Q: A glutamate sits in a loop of this target, a helix-turn-helix domain protein from Clostridiaceae. The binder is an antibody Fv.

Target: MLSDNIKRLMTVKNITSKKLAEMVGVSPTHISYILNNKREPSMELLNKIATALGVSIDEVFQTKSLNEPSSSSKNTSHDEKKKQISTVAAHLEEKNLTPQKLKLLNDYIDILFNDEF

Starting binder: VH: EVQLQESGPSLVKPSQTLSLTCSVTGDSSNLGQWSWIRKFPGNKLEYMGYIYDDGSTLYHPSLKSRISITRDTSKNQYYLQLNSVTTEDTATYYCASNLDEVWGAGTTVTVSS VL: DIVLTQSPATLSVTPGDSVSLSCRASQSIFLMLHWYQQKSHESPRLLIKYASELMSGIPSRFSGSGSGTDFTLSINSVETEDFGMYFCQQSYTSPKTFGGGTKLEIK

Here is the predicted structure of the unmutated complex.
């Protein structure tokens, strides 16, 4: 339900209906009518609501979403570090790791990061 | 349990004003947008316009010069006036609640001399 | 005005068949597309709102899909009560417009 999604996003973003009305340039009564399914919102208003809530218009139309983390919200610096770790992991997958070799590897990692070259 | 019923003349002469009433019964407290829609011979539907609970209206641009949609909240009635009708205005006229999409039964209006 | 083109104009099927009805918009209307059913001697009935939101009380054999310009109403295993006219309607911009309809009839 579109109105339920807007209400949910308002709660998540901590935005009151009065504040939302202010941000999109309509009366609080107009927002109340939309949230209570008394008035059909225009596409122009829906775009303004999405912008005010800091979400995409597609997110406004989501009917069901478990609180799963957004995979698209990861920062670039974190992604670069993650790629570097994945490269090391892929290299290790090509090797025959024994418990002894794994211990040596972990010890070497501790040495590298403890001394910080 | 909201019910809508259109009423008015079934025959109107060209150049006259078509006046229709939409009577609403039952619990309409969750309805705030009321529409007039017509269906022409040949199954073509046209959204004529609507009125909100606050009295504001929106009309189809091609009808704007001759349409009026009004309400009487004390009677729970909504009205359509269409001025200067021609034979091209012959249609079945419906009132509806937009968001719940509750429709009246429709009333057929023939414009003929 | 946004033109909605429905195809086919007539679709003849046997009860139990699964069918798809098409609605194409003359420009993108995002998800602002709604589907109505009108049986003989009855008022239109809203089936689906916003392309895919099935209305309360509508059988689950009805479903909608699409976005942008191309939309589909699907009926899985048509029942005899499903025969009639189907209209799409856009609410993206004023004036709201209807498609020309698809007649679903018994073969």
């Amino acid at each position: 339900m579109l109105s339920d999604n807007i209400k949910r996003l308002m709660t998540v973003k901590n935005i009151t209906s009065k504040k939302l009305a202010e941000m999109v340039g309509v009366s609080p009564t107009h927002i109340s009518y939309i949230l209570n399914n008394k008035r059909e919102p225009s596409m122009e208003l829906l775009n303004k609501i999405a912008t005010a809530l800091g979400v995409s218009i597609d997110e406004v139309f989501q009917t069901k979403s478990l609180n799963e983390p957004s995979s698209s919200s990861k920062n670039t610096s974190h992604d670069e570090k993650k790629k570097q770790i994945s490269t090391v992991a892929a290299h290790l997958e090509e090797k025959n790791l024994t418990p002894q070799k794994l211990k040596l590897l972990n010890d070497y990692i501790d040495i590298l990061f403890n001394d910080e070259f | 349990e909201v019910q809508l019923q259109e009423s008015g003349p079934s025959l109107v002469k060209p150049s006259q004003t078509l006046s229709l009433t939409c009577s609403v019964t039952g619990d309409s407290s969750n309805l705030g947008q009321w529409s007039w829609i017509r269906k022409f011979p040949g199954n073509k539907l046209e959204y004529m316009g609507y009125i909100y609970d606050d009295g504001s209206t929106l009309y189809h641009p091609s009808l704007k010069s001759r349409i009026s949609i009004t309400r009487d909240t004390s009677k729970n009635q909504y009205y359509l006036q269409l001025n200067s009708v021609t034979t091209e205005d012959t249609a079945t006229y419906y009132c509806a609640s937009n968001l719940d999409e509750v429709w009246g039964a429709g009333t057929t209006v023939t414009v003929s001399s | 005005d946004i033109v909605l083109t429905q195809s086919p104009a007539t679709l003849s099927v046997t009860p139990g068949d699964s069918v798809s009805l098409s609605c194409r918009a003359s420009q993108s209307i995002f998800l602002m597309l709604h589907w109505y059913q009108q049986k003989s001697h009855e008022s239109p009935r809203l089936l689906i709102k916003y392309a895919s939101e099935l209305m309360s009380g509508i059988p689950s054999r009805f479903s909608g899909s699409g976005s942008g310009t191309d939309f589909t109403l699907s009926i899985n295993s048509v029942e005899t009560e499903d025969f009639g006219m189907y209209f799409c309607q856009q609410s993206y911009t004023s004036p709201k417009t209807f498609g020309g309809g698809t007649k679903l009839e018994i073969k």

How do the two meet?

A: All structures and binding effects here are computed, not measured. Numbering runs sequentially along each chain; H: and L: mark the antibody's heavy and light chains, and unprefixed residues are the target's.

That glutamate, Glu40, forms a salt bridge with L:Lys96 and a hydrogen bond with L:Ser91, while H:Gln33 bonds to its backbone. Next door, Arg39 pairs with H:Asp54. The light chain also covers a hydrophobic patch formed by Leu2, Met43, Leu46, Ile57 and Phe61, all in helices.

Q: Would you expect H:N30D + H:Y52D to help this binder engage the target?

A: No, it is predicted to hinder engagement, so the starting design stays. H:Asn30 in CDR-H1 only grazes Asn37 and Lys38, while H:Tyr52 in CDR-H2 rests against Arg39. Aspartates might seem suited to this basic loop, but the variant has no reliable pose. Losing the ring's contact surface may outweigh any charge attraction.

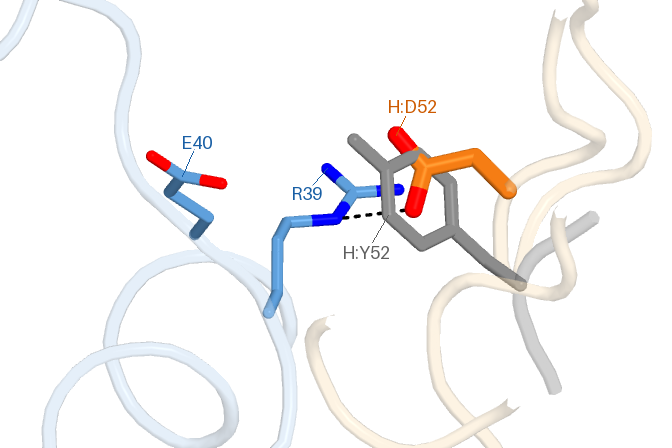
H:Y52D near Arg39 and Glu40, with the old side chain gray, the new one orange and target residues blue. Throughout, dashed lines are the polar contacts of just the one model drawn; the description keeps to bonds found in a majority of the models.

Q: Does H:Y52V + L:L31K impair binding?

A: No, it improves predicted binding, and both edits carry forward. H:Val52 still touches Arg39, so that contact needs no aromatic ring. In CDR-L1, L:Lys31 lies against Phe61 as the leucine did, plausibly through its hydrocarbon stem. H:Gln33 loses its bond to the Glu40 backbone, and the contacts leave the gain unexplained.

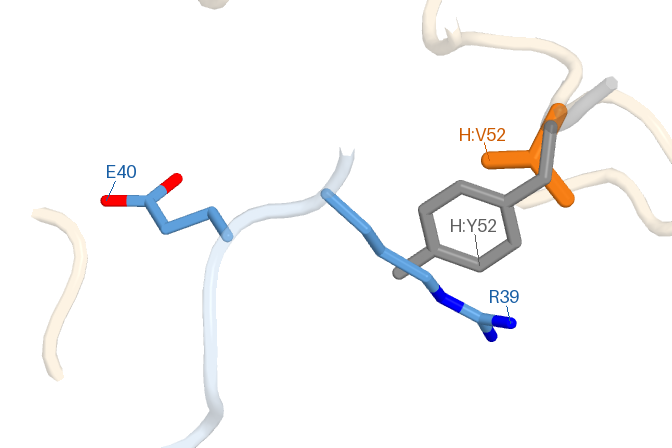
H:Y52V beside Arg39 and Glu40.

Q: Would H:N30W + L:E53D bind weaker than the best design so far, or stronger?

A: Stronger, most likely, by prediction, and both edits are kept. H:Trp30 only brushes Lys38. In CDR-L2, the shorter L:Asp53 retains the glutamate's contact with Met1 but drops its hydrogen bond to the Leu2 backbone. Elsewhere, H:Asp53 loses a hydrogen bond to Tyr33, while H:Val52 gains contact with that ring. This nonpolar contact may help, but neither edit can be credited alone.

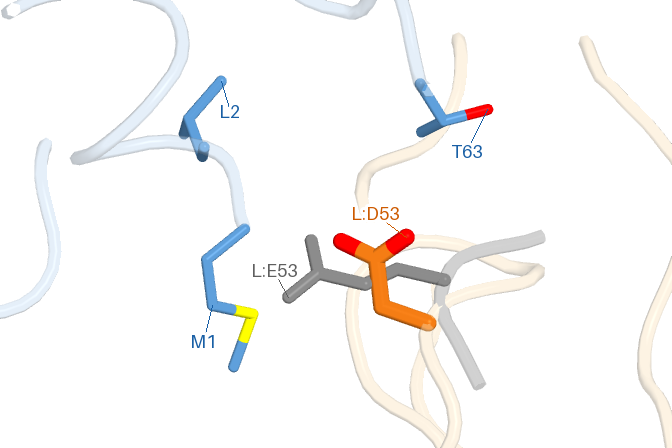
L:E53D with Met1, Leu2 and Thr63.

Q: Can you tell me whether H:V52Y + H:N98Y improves or worsens binding?

A: It greatly worsens predicted binding, and the pair is dropped. H:Val52 sits against Tyr33 and Arg39, and H:Asn98 in CDR-H3 lightly touches Asn37. With both tyrosines, no convincing complex emerges. The starting design accommodates H:Tyr52, which casts more suspicion on the added bulk at H:98.

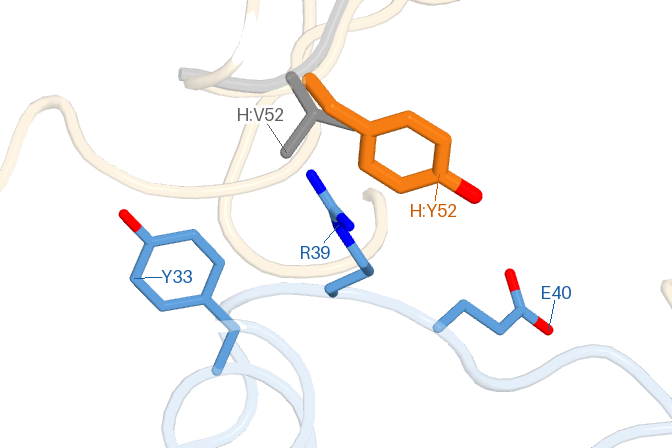
H:V52Y among Tyr33, Arg39 and Glu40.

Q: Imagine a version that differs from the best design so far only by L:F30N + L:Y50G. How would its affinity compare?

A: Much lower predicted affinity, so it is set aside. L:Phe30 in CDR-L1 covers Met43 and Ile57, and L:Tyr50 in CDR-L2 covers Leu2. A small amide and a glycine offer little to these greasy side chains, which may be why the pose becomes uncertain.

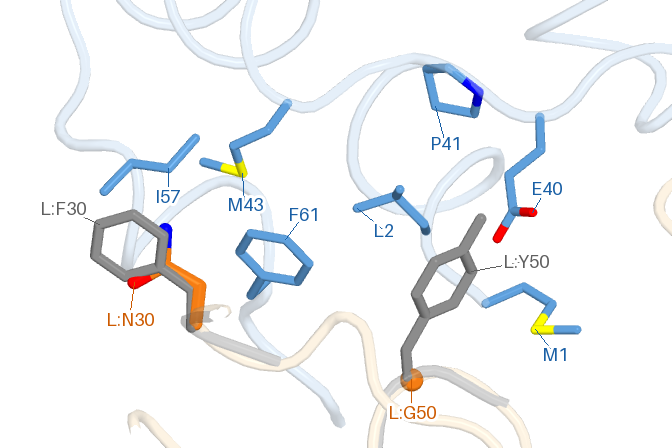
L:F30N + L:Y50G laid onto the earlier design's pose, with Leu2, Met43, Ile57 and Phe61.

Q: Should L:H34Y + L:Y50D help engagement?

A: No, it should badly hinder it in the model, and neither edit stays. L:His34 in CDR-L1 hydrogen-bonds to Glu40, and a longer tyrosine may not fit that geometry. L:Asp50 would put a charge where a ring meets Leu2. Both explanations are inferences, since the variant cannot be placed reliably.

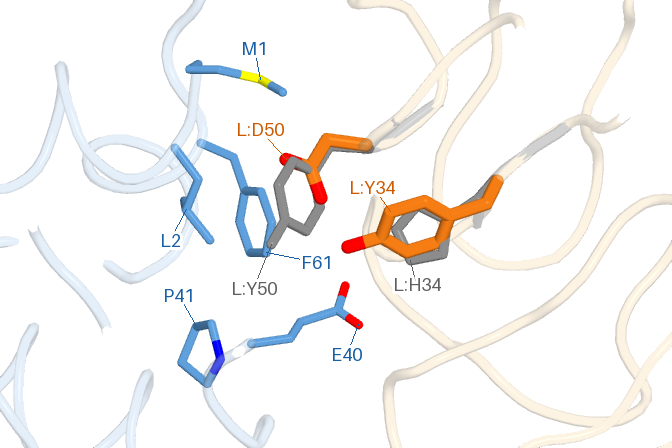
L:H34Y + L:Y50D laid onto the earlier design's pose, near Leu2, Glu40 and Phe61.

Q: Does L:K31P + L:H34I impair binding?

A: Yes, predicted binding is severely impaired, and the pair is discarded. Isoleucine cannot supply the hydrogen bond from L:His34 to Glu40. Proline replaces the lysine touching Phe61 and restricts the backbone, possibly reshaping CDR-L1. No dependable pose remains to show which matters more.

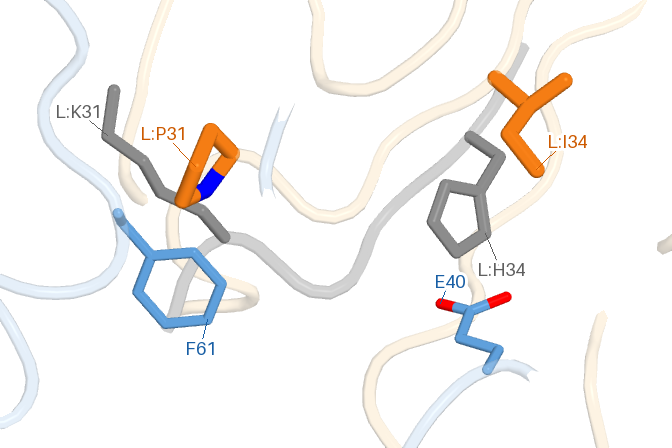
L:K31P + L:H34I with Glu40 and Phe61.

Q: Would H:S29K + L:Y50L bind weaker or stronger?

A: Much weaker, the prediction suggests, so the best design so far stands. H:Ser29 in CDR-H1 makes a backbone hydrogen bond to Lys38, and a lysine there would bring like charges together. L:Leu50 stays hydrophobic but lacks the flat ring that meets Leu2. Either change could account for the poorly defined complex.

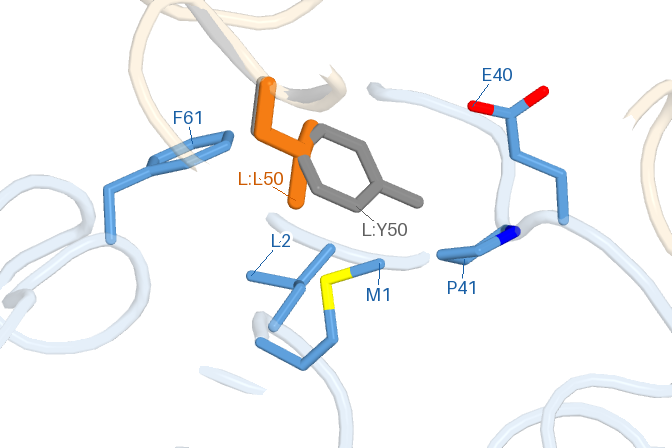
L:Y50L laid onto the earlier design's pose, near Leu2 and Phe61.

Q: Does H:D100R + L:M32L improve or worsen binding?

A: It greatly improves predicted binding, and both edits join the best design so far. H:Asp100 in CDR-H3 has no stable target contact, whereas H:Arg100 forms a salt bridge with Glu40. In CDR-L1, L:Leu32 keeps the methionine's contacts with Met43, Leu46 and Phe61.

The loop contacts also rearrange: H:Gln33 gains contact with Arg39 and H:Asn98 with Lys38, while Arg39 loses its salt bridge to H:Asp54 and its contact with H:Leu99. The charge reversal near Glu40 is the likeliest explanation, though the leucine may contribute.

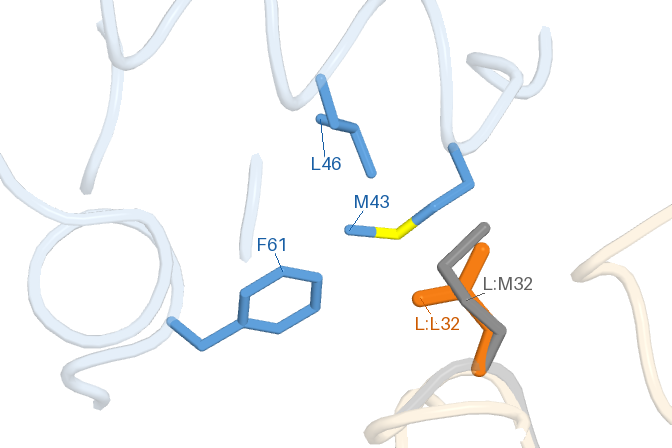
L:M32L against Met43, Leu46 and Phe61, with the old binder laid onto the new pose.

Q: On this background, how would affinity compare with H:V52Y + H:N98Y?

A: Predicted affinity is far lower here too, and the edits are left out. H:Val52 still meets Tyr33 and Arg39, and H:Asn98 now nestles against Lys38 and hydrogen-bonds to its backbone. A tyrosine would probably struggle to reproduce that close polar fit, and again there is no trustworthy pose.

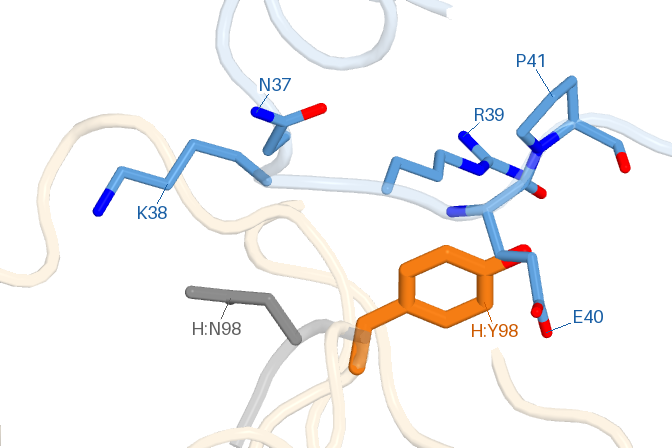
H:N98Y laid onto the earlier design's pose, beside the loop from Asn37 to Pro41.

Q: Would you expect H:L31I + H:V52Y to help?

A: No, it is expected to hinder engagement, so it is not kept. In CDR-H1, H:Leu31 skims Tyr33 and Lys38, and isoleucine skims only Lys38. H:Tyr52 keeps Arg39 but trades Tyr33 for the target's His30, and the salt bridge from H:Asp54 to Arg39 returns. Reduced contact with Tyr33 may be the cost. This design does hold a pose, which again points to H:N98Y in the larger losses.

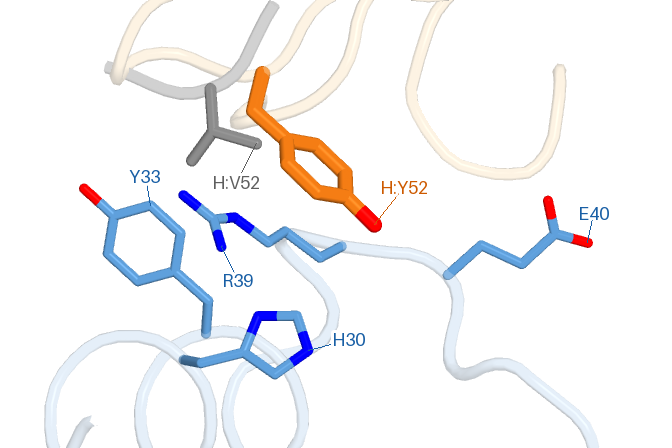
H:V52Y with the target's His30, Tyr33, Arg39 and Glu40.

Q: Does H:S28Y + H:G32E impair binding?

A: Yes, heavily, according to the prediction, and neither edit is retained. Both small CDR-H1 residues lie at the fringe of Lys38, with H:Gly32 also near Tyr33. Such faint contacts do not explain why the pose becomes unreliable. Larger side chains may crowd the site, or the antibody loop may need glycine's flexibility.

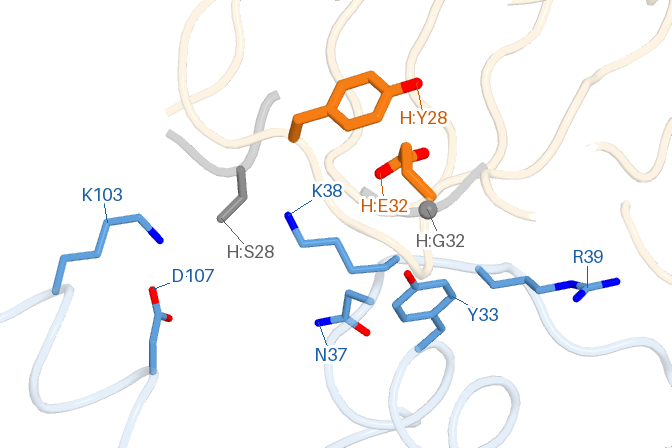
H:S28Y + H:G32E laid onto the earlier design's pose, near Tyr33, Asn37, Lys38 and Arg39.

Q: Would L:Y50V + L:S52H bind weaker or stronger?

A: Far weaker in the model, so nothing carries forward. L:Tyr50 now spans Leu2 and Phe61, while its CDR-L2 neighbour L:Ser52 has no lasting target contact. Valine is probably too short to cover the same surface, although without a credible pose the histidine cannot be cleared.

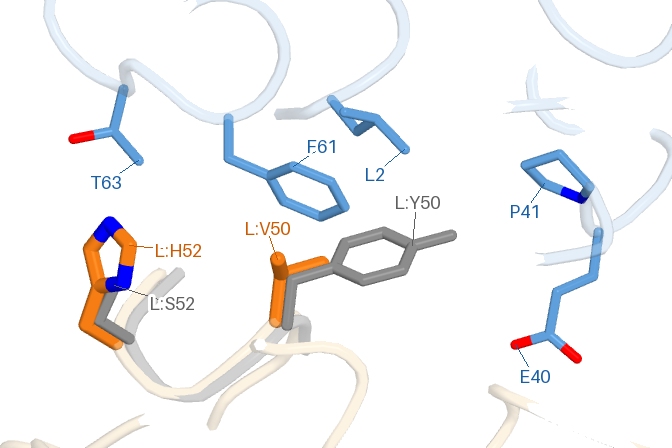
L:Y50V + L:S52H laid onto the earlier design's pose, near Leu2, Phe61 and Thr63.

Q: Can you tell me whether H:L99E + L:Y50F improves or worsens binding?

A: It sharply worsens predicted binding and is dropped. H:Leu99 in CDR-H3 lies against Asn37 and Glu40, so a glutamate there could repel Glu40. L:Phe50 preserves the ring that meets Leu2 and Phe61, losing only the hydroxyl. Repulsion is the simpler explanation, but the complex is too uncertain to rule out a role for that hydroxyl.

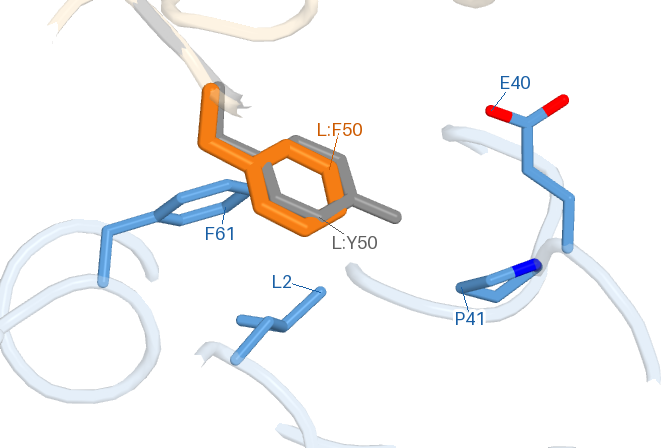
L:Y50F laid onto the earlier design's pose, with Leu2, Glu40, Pro41 and Phe61.

Q: Imagine changing only H:Q33Y + H:N98Y. How would affinity compare?

A: It is computed to be much lower, and the best design so far is unchanged. H:Gln33 in CDR-H1 bonds backbone to backbone with Lys38, leans on Arg39 and again hydrogen-bonds to the Glu40 backbone. H:Asn98 also holds the Lys38 backbone. Bulky rings probably obstruct this close approach, and no clear binding arrangement survives.

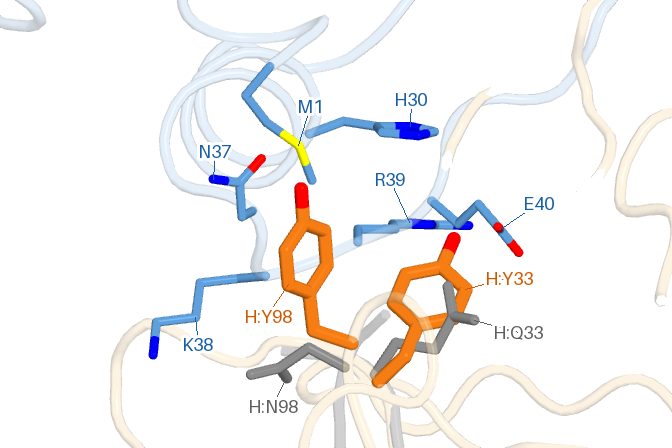
H:Q33Y + H:N98Y laid onto the earlier design's pose, beside Asn37, Lys38, Arg39 and Glu40.

Q: Should H:R100N + L:Y50N help engagement?

A: No, it is predicted to hinder it greatly, and is not adopted. Neutral H:Asn100 cannot replace the arginine's salt bridge to Glu40, and polar L:Asn50 is a poor substitute for a ring against Leu2 and Phe61. Both parts of the interface stand to lose, and the pose is unresolved.

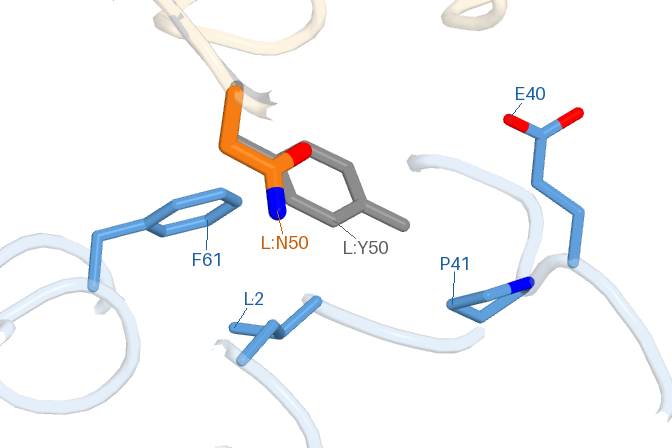
L:Y50N laid onto the earlier design's pose, near Leu2, Glu40, Pro41 and Phe61.

Q: Which design is best overall?

A: The one carrying H:N30W + H:Y52V + H:D100R + L:L31K + L:M32L + L:E53D. Its predicted binding is far better than the starting design's, and its interface is modelled with confidence.

Final binder: VH: EVQLQESGPSLVKPSQTLSLTCSVTGDSSWLGQWSWIRKFPGNKLEYMGYIVDDGSTLYHPSLKSRISITRDTSKNQYYLQLNSVTTEDTATYYCASNLREVWGAGTTVTVSS VL: DIVLTQSPATLSVTPGDSVSLSCRASQSIFKLLHWYQQKSHESPRLLIKYASDLMSGIPSRFSGSGSGTDFTLSINSVETEDFGMYFCQQSYTSPKTFGGGTKLEIK

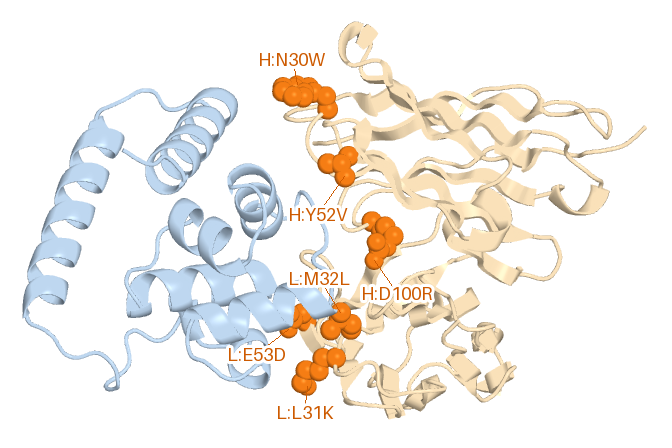
The final complex, with the target pale blue, the binder pale orange and side chains that differ from the start as orange spheres.

Q: What does this target want from a binder?

A: The predictions favor positive charge around Glu40, supplied by H:Arg100, L:Lys96 and the framework residue L:Lys49. Along the loop from Lys38 to Glu40, they favor modest polar residues that bond to the backbone, H:Gln33 and H:Asn98. Compact H:Val52 fits against Tyr33 and Arg39, with H:Asp53 hydrogen-bonding to Tyr33.

On the hydrophobic patch, they favor aromatic or aliphatic cover: L:Phe30, L:Leu32 and L:Tyr92 around Met43, L:Tyr50 across Leu2 and Phe61, and L:Lys31 alongside Phe61.

Because edits come in pairs, individual blame is uncertain. Still, the predictions argue against acid at H:99, bulk at H:33 or H:98, enlarging H:Ser28 and H:Gly32 together, and replacing L:His34. Above all, they favor keeping L:Tyr50, since every design that changes it fares far worse.